The starting design was a 120-residue nanobody directed against a GCN5 N-acetyltransferase from Bifidobacterium. All structures and outcomes described here were computed, and none was checked by experiment. Residues are numbered sequentially along each chain, without an antibody numbering scheme.

Target sequence: MNCMTIRIVPIEPKWFEQKAQVQSRTWRELNQGRIPQGIVDAITPEFALALTRKATQNRDQVTLVAVDADQVIGFAELLRTPRPPTDRPGAAELASLYVLESQHHRGAGRMLVEAGQRAIGNNRLALWVMRFNTNAQEFYRHIGFHETGRTQTEDLGPELEMINYGD

Starting nanobody: QVQLVESGGGMVQPGGSLRLSCAASGFTFSDSIMSWVRRAPGKGPEWVSVISDDGSRTSYADSVEGRFTISRDNAKNTLYLQMNSLKPEDTALYYCARAEVQFMKAKVYWGQGTQVTVSS

Folding the sequences together gives this model.
């Protein structure tokens, strides 16, 4: 039995529904009890599917999925050019990185980031992560990210900037 | 640029009703999750109600459920809040808010608010 066959592949129509399910589920898992319930509930699989379909029309965006035994277990979304407030010349943006909680600690997150860097042709990444999400912050540090000291406070909570290059 | 303009506030006696409106421009209204948020004197923001982009899903704070109804008219780019059985604790500045989902984050844009005062 081969339980360690995680593949990272570009998003394509056959993965759309499963990726949307993962997105809706991980949105709920992250935000439940931390943001207004109506906003948690609004990111349904149908809403996420519409976002996923629209994203494939954006040449600046790369979407990758992690697949194990034909099941999507995680995804990453990268932008070749960071958007404000990130605005880091020469860097790409890691806009989303999520792995189903039951699938954590199998290396899927690192594989997604590394595949994303290869897909965009740029190893320099910037991201924003919620201050309350200490597990994600620890993961990013483990794979070579560090805090820049830049912060922002959105109406749903404060965020920290992290990058994987420079000082 | 995103503009959200609230109207319909005023003074009303306990037990009364008001209907708030929010005129939206500068973004695709029909693709946006919309909310009403209120700020009572000396208090932080309270999320009163949320409505999905097509209006098929709604949610309410426990304090207003059964009394308030959120709705939207996507053809007119307008968000509504029908407020019935008003109580003194509903006194607040009411904001129309757009929750823009960007990847796995939401950014909130606010109007300037409309005052609701419930007093005898």
């Amino acid at each position: 039995m081969n339980c360690m066959t995680i593949r990272i592949v570009p998003i394509e129509p056959k993965w759309f529904e499963q990726k949307a399910q993962v997105q809706s589920r991980t949105w709920r898992e992250l935000n439940q009890g931390r943001i207004p319930q109506g906003i948690v509930d609004a990111i349904t699989p149908e809403f996420a599917l519409a976002l996923t379909r629209k994203a494939t029309q954006n040449r600046d965006q790369v979407t990758l999925v992690a697949v194990d035994a034909d099941q999507v277990i995680g995804f990453a979304e990268l932008l070749r050019t960071p958007r404000p407030p990130t605005d880091r010349p020469g860097a790409a943006e890691l806009a989303s990185l999520y792995v189903l909680e039951s699938q954590h600690h199998r290396g899927a997150g690192r594989m997604l980031v590394e595949a994303g860097q290869r897909a965009i042709g740029n190893n320099r990444l910037a991201l924003w992560v919620m201050r309350f999400n200490t597990n994600a912050q620890e993961f990013y540090r483990h794979i070579g990210f560090h805090e820049t000291g830049r912060t922002q406070t959105e109406d749903l909570g404060p965020e920290l900037e992290m990058i994987n290059y420079g000082d | 640029q995103v503009q959200l303009v609230e109207s319909g506030g005023g003074m009303v006696q306990p037990g009364g009703s008001l209907r708030l409106s929010c005129a939206a421009s500068g973004f695709t209204f029909s693709d946006s999750i919309m909310s009403w948020v209120r700020r009572a004197p000396g208090k932080g923001p309270e999320w009163v109600s949320v409505i999905s982009d097509d209006g098929s899903r709604t949610s309410y704070a426990d304090s207003v459920e059964g009394r308030f109804t959120i709705s939207r008219d996507n053809a007119k780019n307008t968000l509504y809040l029908q407020m019935n059985s008003l109580k003194p604790e509903d006194t607040a500045l009411y904001y129309c808010a757009r929750a823009e989902v960007q990847f796995m984050k939401a950014k909130v844009y606010w109007g300037q608010g409309t005052q609701v005062t419930v007093s005898s």

The binder's CDR3 reached across the target's helices and strands. Its Val101 lay against target Ile43 and Phe47, Phe103 against Gln61, Glu77, Leu79 and Ala95, and Met104 among Gln23, Thr26, Trp27, Phe75 and Tyr98. Binder Lys105 formed a salt bridge with Glu159 and a hydrogen bond to the Trp128 backbone, while Val108 rested on Asp155 and Leu156.

From the other CDRs, Ile33 met target Ala42 and Phe47, Val50 met Gly38 and Ile39, Asp53 met Phe47, and Arg57 met Thr44. In the framework, Trp47 covered target Pro36 and Ile39, and Trp110 hydrogen-bonded to Asp155. Each round made substitutions in the parent sequence, meaning the best binder design up to that point.

Round 1 combined F103N with A106R and came out far behind in the prediction. The variant could not be placed reliably on the target. Asparagine removed the ring that had lain against target Leu79 and Ala95, and arginine put a long, charged side chain where alanine had grazed Trp27 and Leu156. Either could have disturbed nonpolar packing.

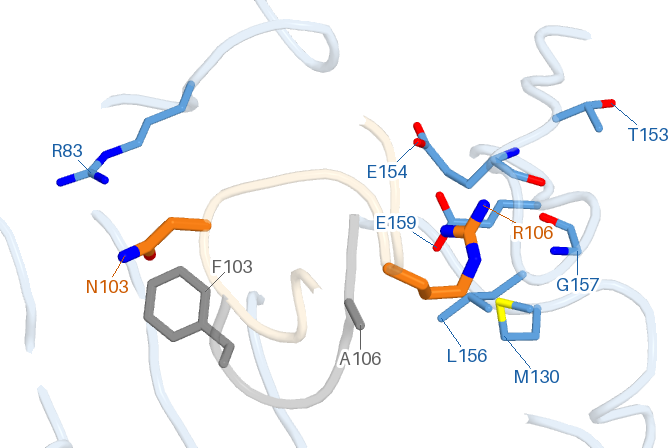
F103N and A106R are laid onto the parent's pose near target Arg83, Leu156 and Glu159, with old side chains gray, new ones orange and target residues blue. Here and below, any dashes link polar atoms that lie close in one sampled model; the text counts only contacts that most of the models share.

Round 2 tried V50T, D53V, R57Q and F103Y, and ranked worse. No dependable binding geometry emerged. Threonine added a hydroxyl where the binder had met target Gly38 and Ile39, and tyrosine added one to the ring beside Leu79. Burying such groups without partners is costly, although the effects of these substitutions could not be separated.

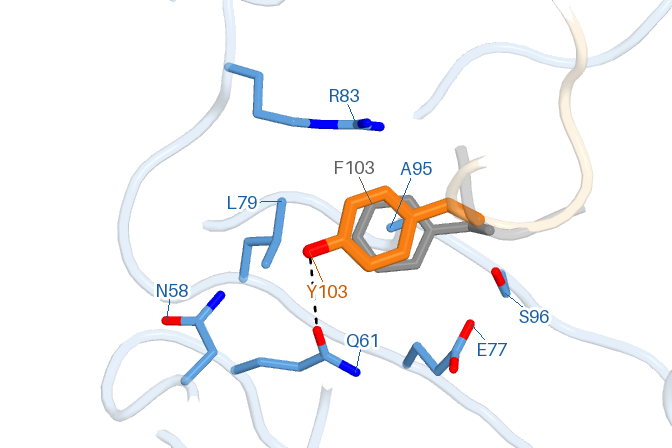
F103Y is shown with target Gln61, Glu77, Leu79 and Ala95.

In round 3, D53S and V101A gave a much poorer predicted binder. Both original residues had touched target Phe47, and the valine had also met Ile43. Shortening them together plausibly left this hydrophobic patch poorly covered, but the variant's position was too uncertain to confirm that.

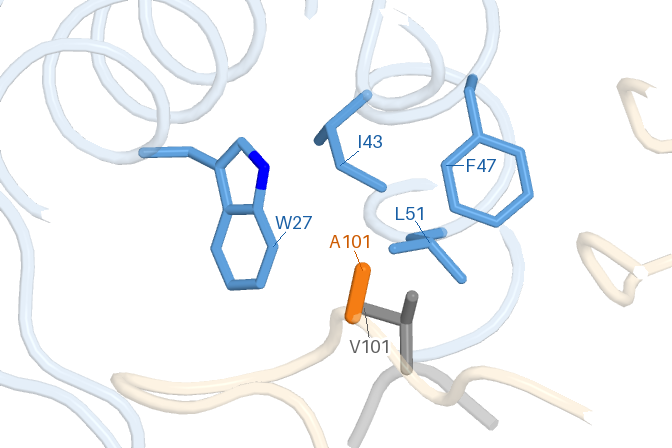
V101A is shown beside target Trp27, Ile43, Phe47 and Leu51.

With R57H and M104I in round 4, the modelled interface deteriorated sharply, and no convincing complex formed. The binder's flexible methionine had fitted among target Trp27, Phe75 and Tyr98, a space that may not suit a shorter, branched isoleucine. Replacing the arginine next to target Thr44 could also have contributed.

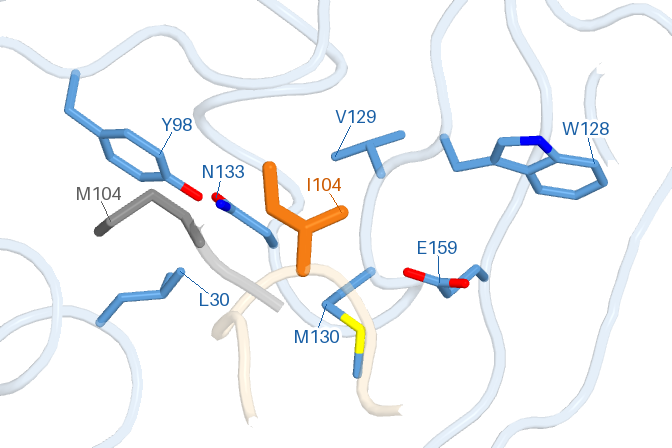
M104I is overlaid on the parent's pose, with target Tyr98, Trp128 and Met130.

Round 5 brought in R57F, V101F, M104T and A106F, and came out behind in the prediction. Its placement was unresolved, leaving no new contacts to interpret. The added aromatic rings did not rescue a design in which small, polar threonine replaced the methionine that had lain against target Trp27 and Tyr98.

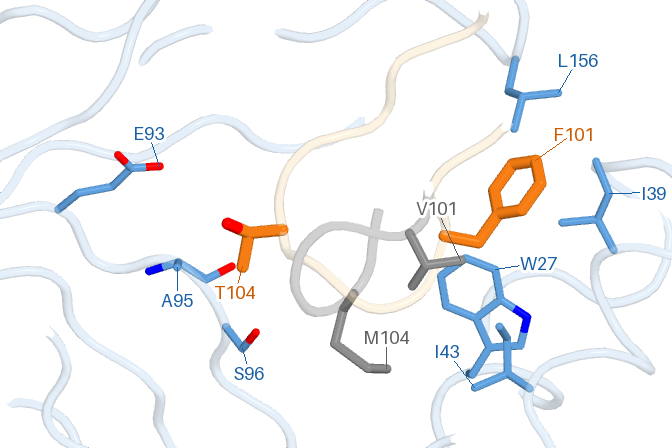
M104T and V101F are overlaid on the parent's pose near target Trp27, Ile43 and Ala95.

Round 6 paired K105R with A106L and ranked better, becoming the parent sequence. Leucine settled against target Ile39 and Leu156, where alanine had made only glancing contact with the surface. Arginine kept the Glu159 salt bridge, but lost the bond to the Trp128 backbone and approached the like charge of target Arg83. Contacts from binder Val101 to Phe47 and from binder Val108 to Leu156 also disappeared. The leucine's added packing seemed the likelier source of the gain, though it was not tested alone.

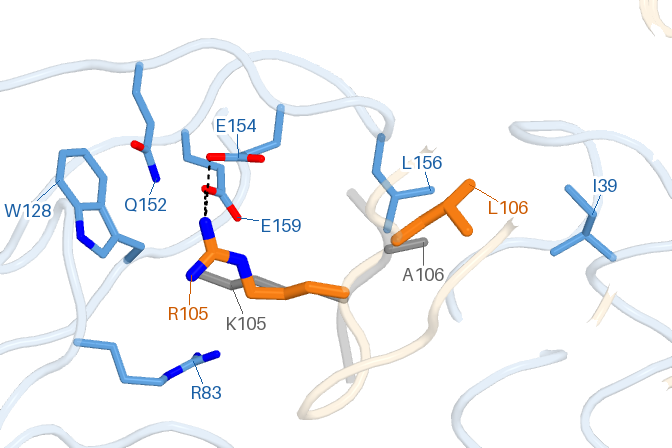
K105R and A106L are shown with target Ile39, Arg83, Leu156 and Glu159.

In round 7, D53F and V108I improved the modelled interface, and both were carried forward. Aspartate had met only target Phe47, whereas phenylalanine spread along the helix over Glu46, Phe47 and Ala50. Binder Val101 also regained Phe47. Isoleucine preserved the packing and backbone hydrogen bond that valine made with target Asp155 in the parent. The pair may have benefited from covering more nonpolar surface and removing a negative charge near Glu46.

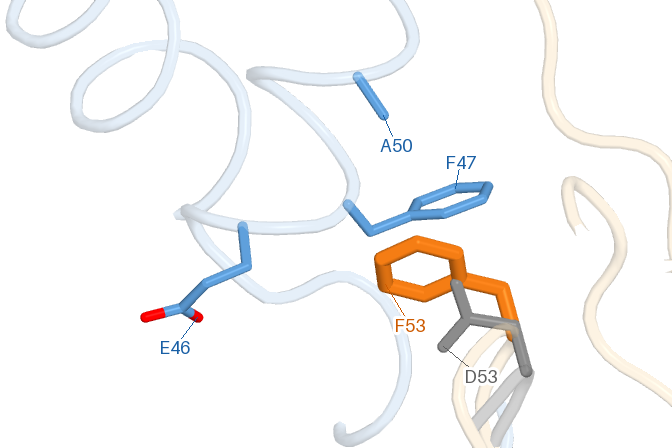
D53F is shown against target Glu46, Phe47 and Ala50.

Round 8, with S52F and L106H, ranked far worse and yielded no trustworthy pose. In the parent, binder Leu106 sat among target Trp27, Ile39 and Leu156, hydrophobic surroundings that probably suited histidine less well. Binder Ser52 had only brushed Ala42, but that did not necessarily leave room for a phenyl ring.

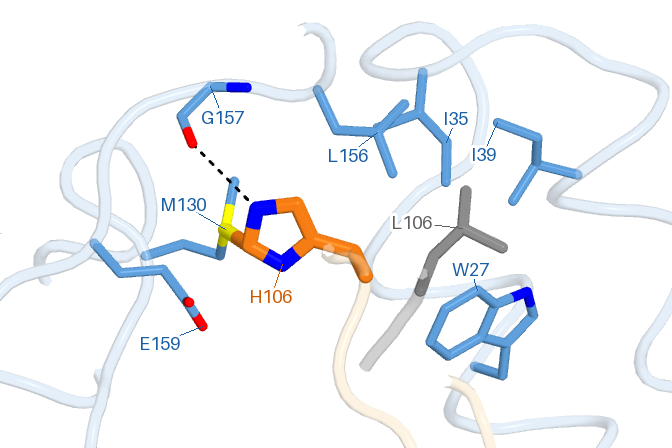
L106H is shown among target Trp27, Ile39 and Leu156.

After V50I and L106I in round 9, the design was expected to be a weaker binder. Ile50 met the same target residues as valine, Gly38 and Ile39. Ile106 kept Trp27 and Leu156 but lost Ile39, and binder Val101 lost contact with Trp27. Moving the branch at position 106 closer to the backbone may have loosened the fit, despite the similar chemistry.

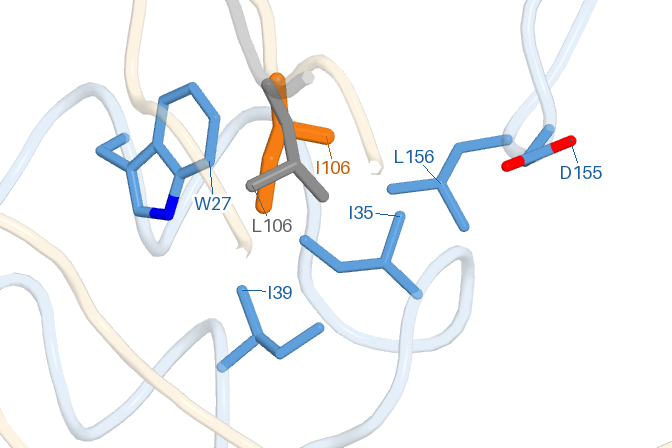
L106I is shown with target Trp27, Ile39 and Leu156.

Round 10 coupled V50I with F53Y and produced a poorer predicted binder. Again the isoleucine found no new partners. Tyrosine retained target Phe47 but gave up Glu46 and Ala50, and binder Val101 separated from Phe47. The hydroxyl may have shifted the ring along the helix, though V50I, shared with the previous round, could have carried its own cost.

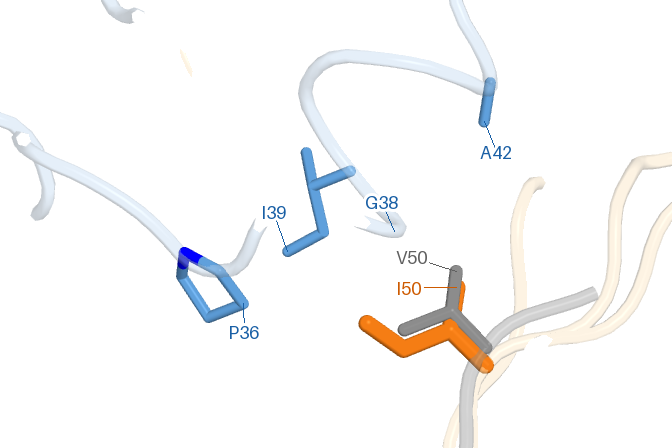
V50I is shown beside target Pro36, Gly38, Ile39 and Ala42.

Round 11 introduced V101F and R105N, and the modelled interface deteriorated greatly. Phenylalanine kept valine's contacts with target Trp27, Ile43 and Phe47 and added Leu51, while binder Met104 picked up Phe75. Asparagine, however, offered only a hydrogen bond to Glu159, where the parent's arginine formed salt bridges with Glu154 and Glu159. Losing the positive charge at this acidic patch probably outweighed the extra packing.

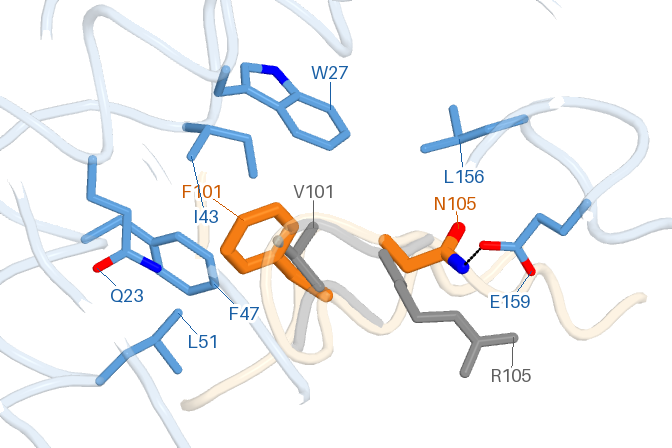
V101F and R105N are shown with target Trp27, Phe47, Leu51 and Glu159.

The round 12 substitutions, S52G, F53S, V101P and L106F, came out far behind in the prediction. Gly52 made no lasting contact, and Ser53 merely skimmed target Phe47, where phenylalanine had covered the helix. Pro101 exchanged Trp27 for Leu51, while Phe106 kept leucine's partners. Binder Met104 also lost Thr26, and Ile108 lost its backbone bond to Asp155. With losses in both CDR2 and CDR3, no single cause could be assigned.

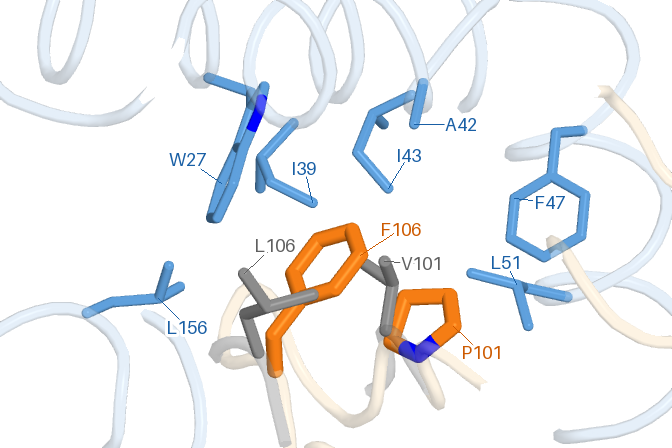
L106F and V101P are shown among target Trp27, Ile39, Phe47 and Leu156.

Round 13 tested S52K and F103L, which ranked far worse. The prediction did not settle on a binding mode. Leucine remained hydrophobic but lacked the flat ring that had spanned target Gln61, Glu77, Leu79, Arg83 and Ala95 in the parent. Shape may therefore have mattered, although a long, charged lysine near target Ala42 was another possible cause.

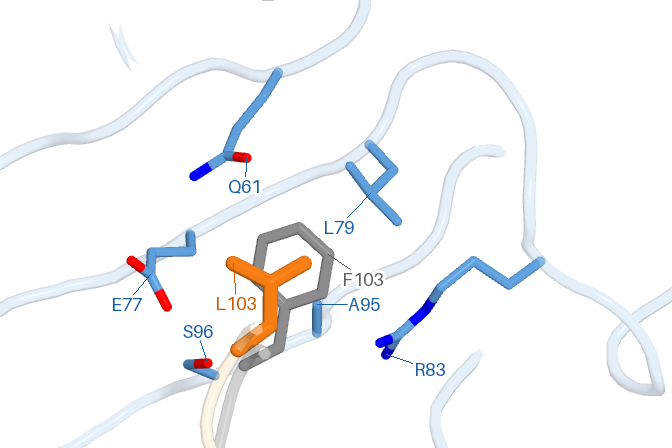
F103L is shown with target Gln61, Glu77, Leu79, Arg83 and Ala95.

In round 14, T28N, V50W, A99D and F103E made a far poorer predicted binder, with no reliable placement. Glutamate put a negative charge where the ring had faced target Glu77 and Leu79. Aspartate and bulky tryptophan replaced small nonpolar residues near target Ile39. Any of these seemed more disruptive than the change at binder Thr28, which had scarcely reached Lys54.

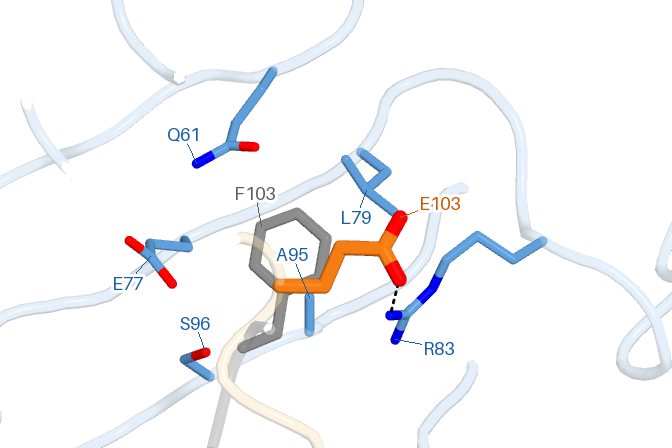
F103E is shown near target Glu77, Leu79 and Arg83.

Round 15 joined I33M to F53W and ranked much worse. Methionine kept target Ala42 and Ile43 but traded Phe47 for Ile39. Tryptophan, despite its size, touched only Phe47 and let go of Glu46 and Ala50. Both changes reduced coverage of the same helix, suggesting that fit there mattered more than bulk.

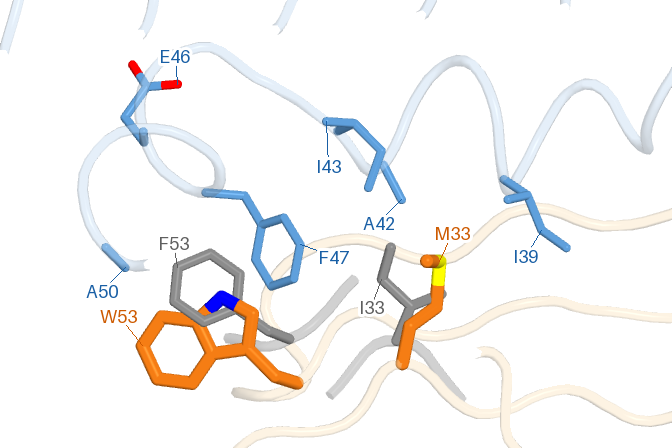
I33M and F53W are shown with target Ile39, Ala42, Glu46, Phe47 and Ala50.

Round 16 combined D54N, R57Y, V101Y and R105K, came out ahead in the prediction and became the parent sequence. Asn54 hydrogen-bonded to target Glu46, where aspartate had made no stable contact, and binder Ser56 gained a bond to the same glutamate. Tyr57 lay on Asp41 and Ala42 instead of Thr44. Tyr101 kept valine's partners, reached Leu51 and hydrogen-bonded to Gln23. Lys105 gave up Glu154 but retained Glu159, recovered the Trp128 backbone bond and avoided the close approach to Arg83. Added hydrogen bonds and reduced charge repulsion plausibly explained the gain, which belonged to the substitutions as a group.

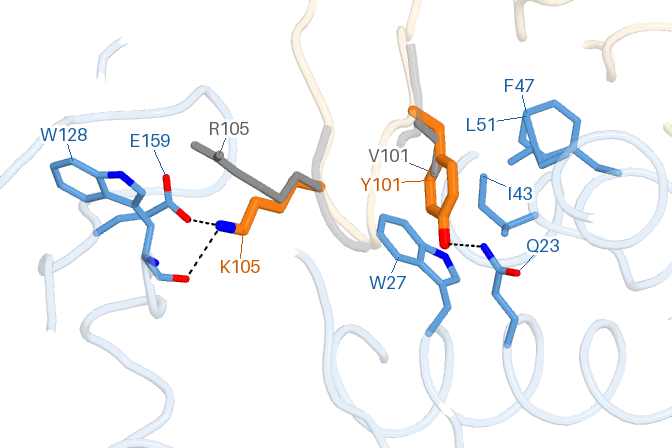
R105K and V101Y are shown with target Gln23, Trp27, Leu51, Trp128 and Glu159.

The round 16 design was the best overall and ranked far better than the start, with a confidently predicted interface. It carried D53F, D54N, R57Y, V101Y, A106L and V108I, with position 105 back at lysine. Its unchanged Asp31 also formed a salt bridge with target Lys54.

Final nanobody: QVQLVESGGGMVQPGGSLRLSCAASGFTFSDSIMSWVRRAPGKGPEWVSVISFNGSYTSYADSVEGRFTISRDNAKNTLYLQMNSLKPEDTALYYCARAEYQFMKLKIYWGQGTQVTVSS

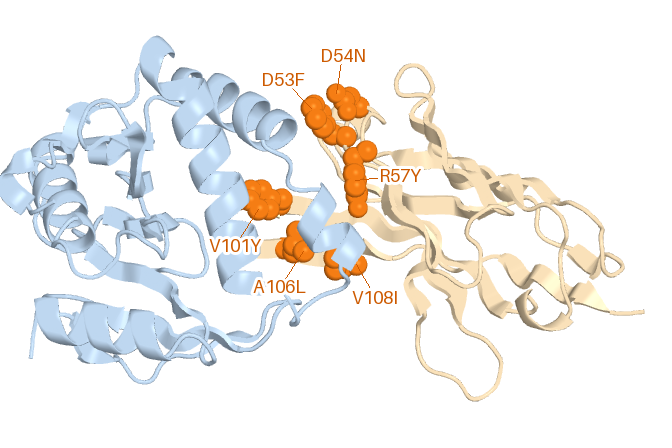
The whole final complex is shown with the target pale blue, the binder pale orange and side chains that differ from the start as orange spheres.

Taken together, the predictions favored a largely hydrophobic CDR3 with a well-placed positive charge. That meant phenylalanine at binder position 103 against target Leu79 and Ala95, methionine at 104 against Trp27 and Tyr98, and leucine at 106 beside Leu156. Position 105 suited lysine or arginine facing Glu159. Tyrosine at 101 combined packing around Phe47 with a bond to Gln23. In CDR2, the preferred arrangement put phenylalanine at 53 across target Phe47 and Ala50, neutral hydrogen-bond donors at 54 and 56 toward Glu46, and tyrosine at 57 over Ala42. Binder Ile33, Trp47 and Val50 supplied the surrounding nonpolar contacts, and the backbone at 108 held Asp155.

The predictions disfavored designs that replaced binder Phe103, Met104, Val50 or Ser52, removed the charge at 105, put polar residues at 106, or enlarged Phe53 to tyrosine or tryptophan. Because every round changed several residues, each of these preferences was an inference from combinations. The recurring pattern favored side chains shaped to the target's nonpolar patches, with hydrogen-bond donors or a positive charge facing Glu46 and Glu159.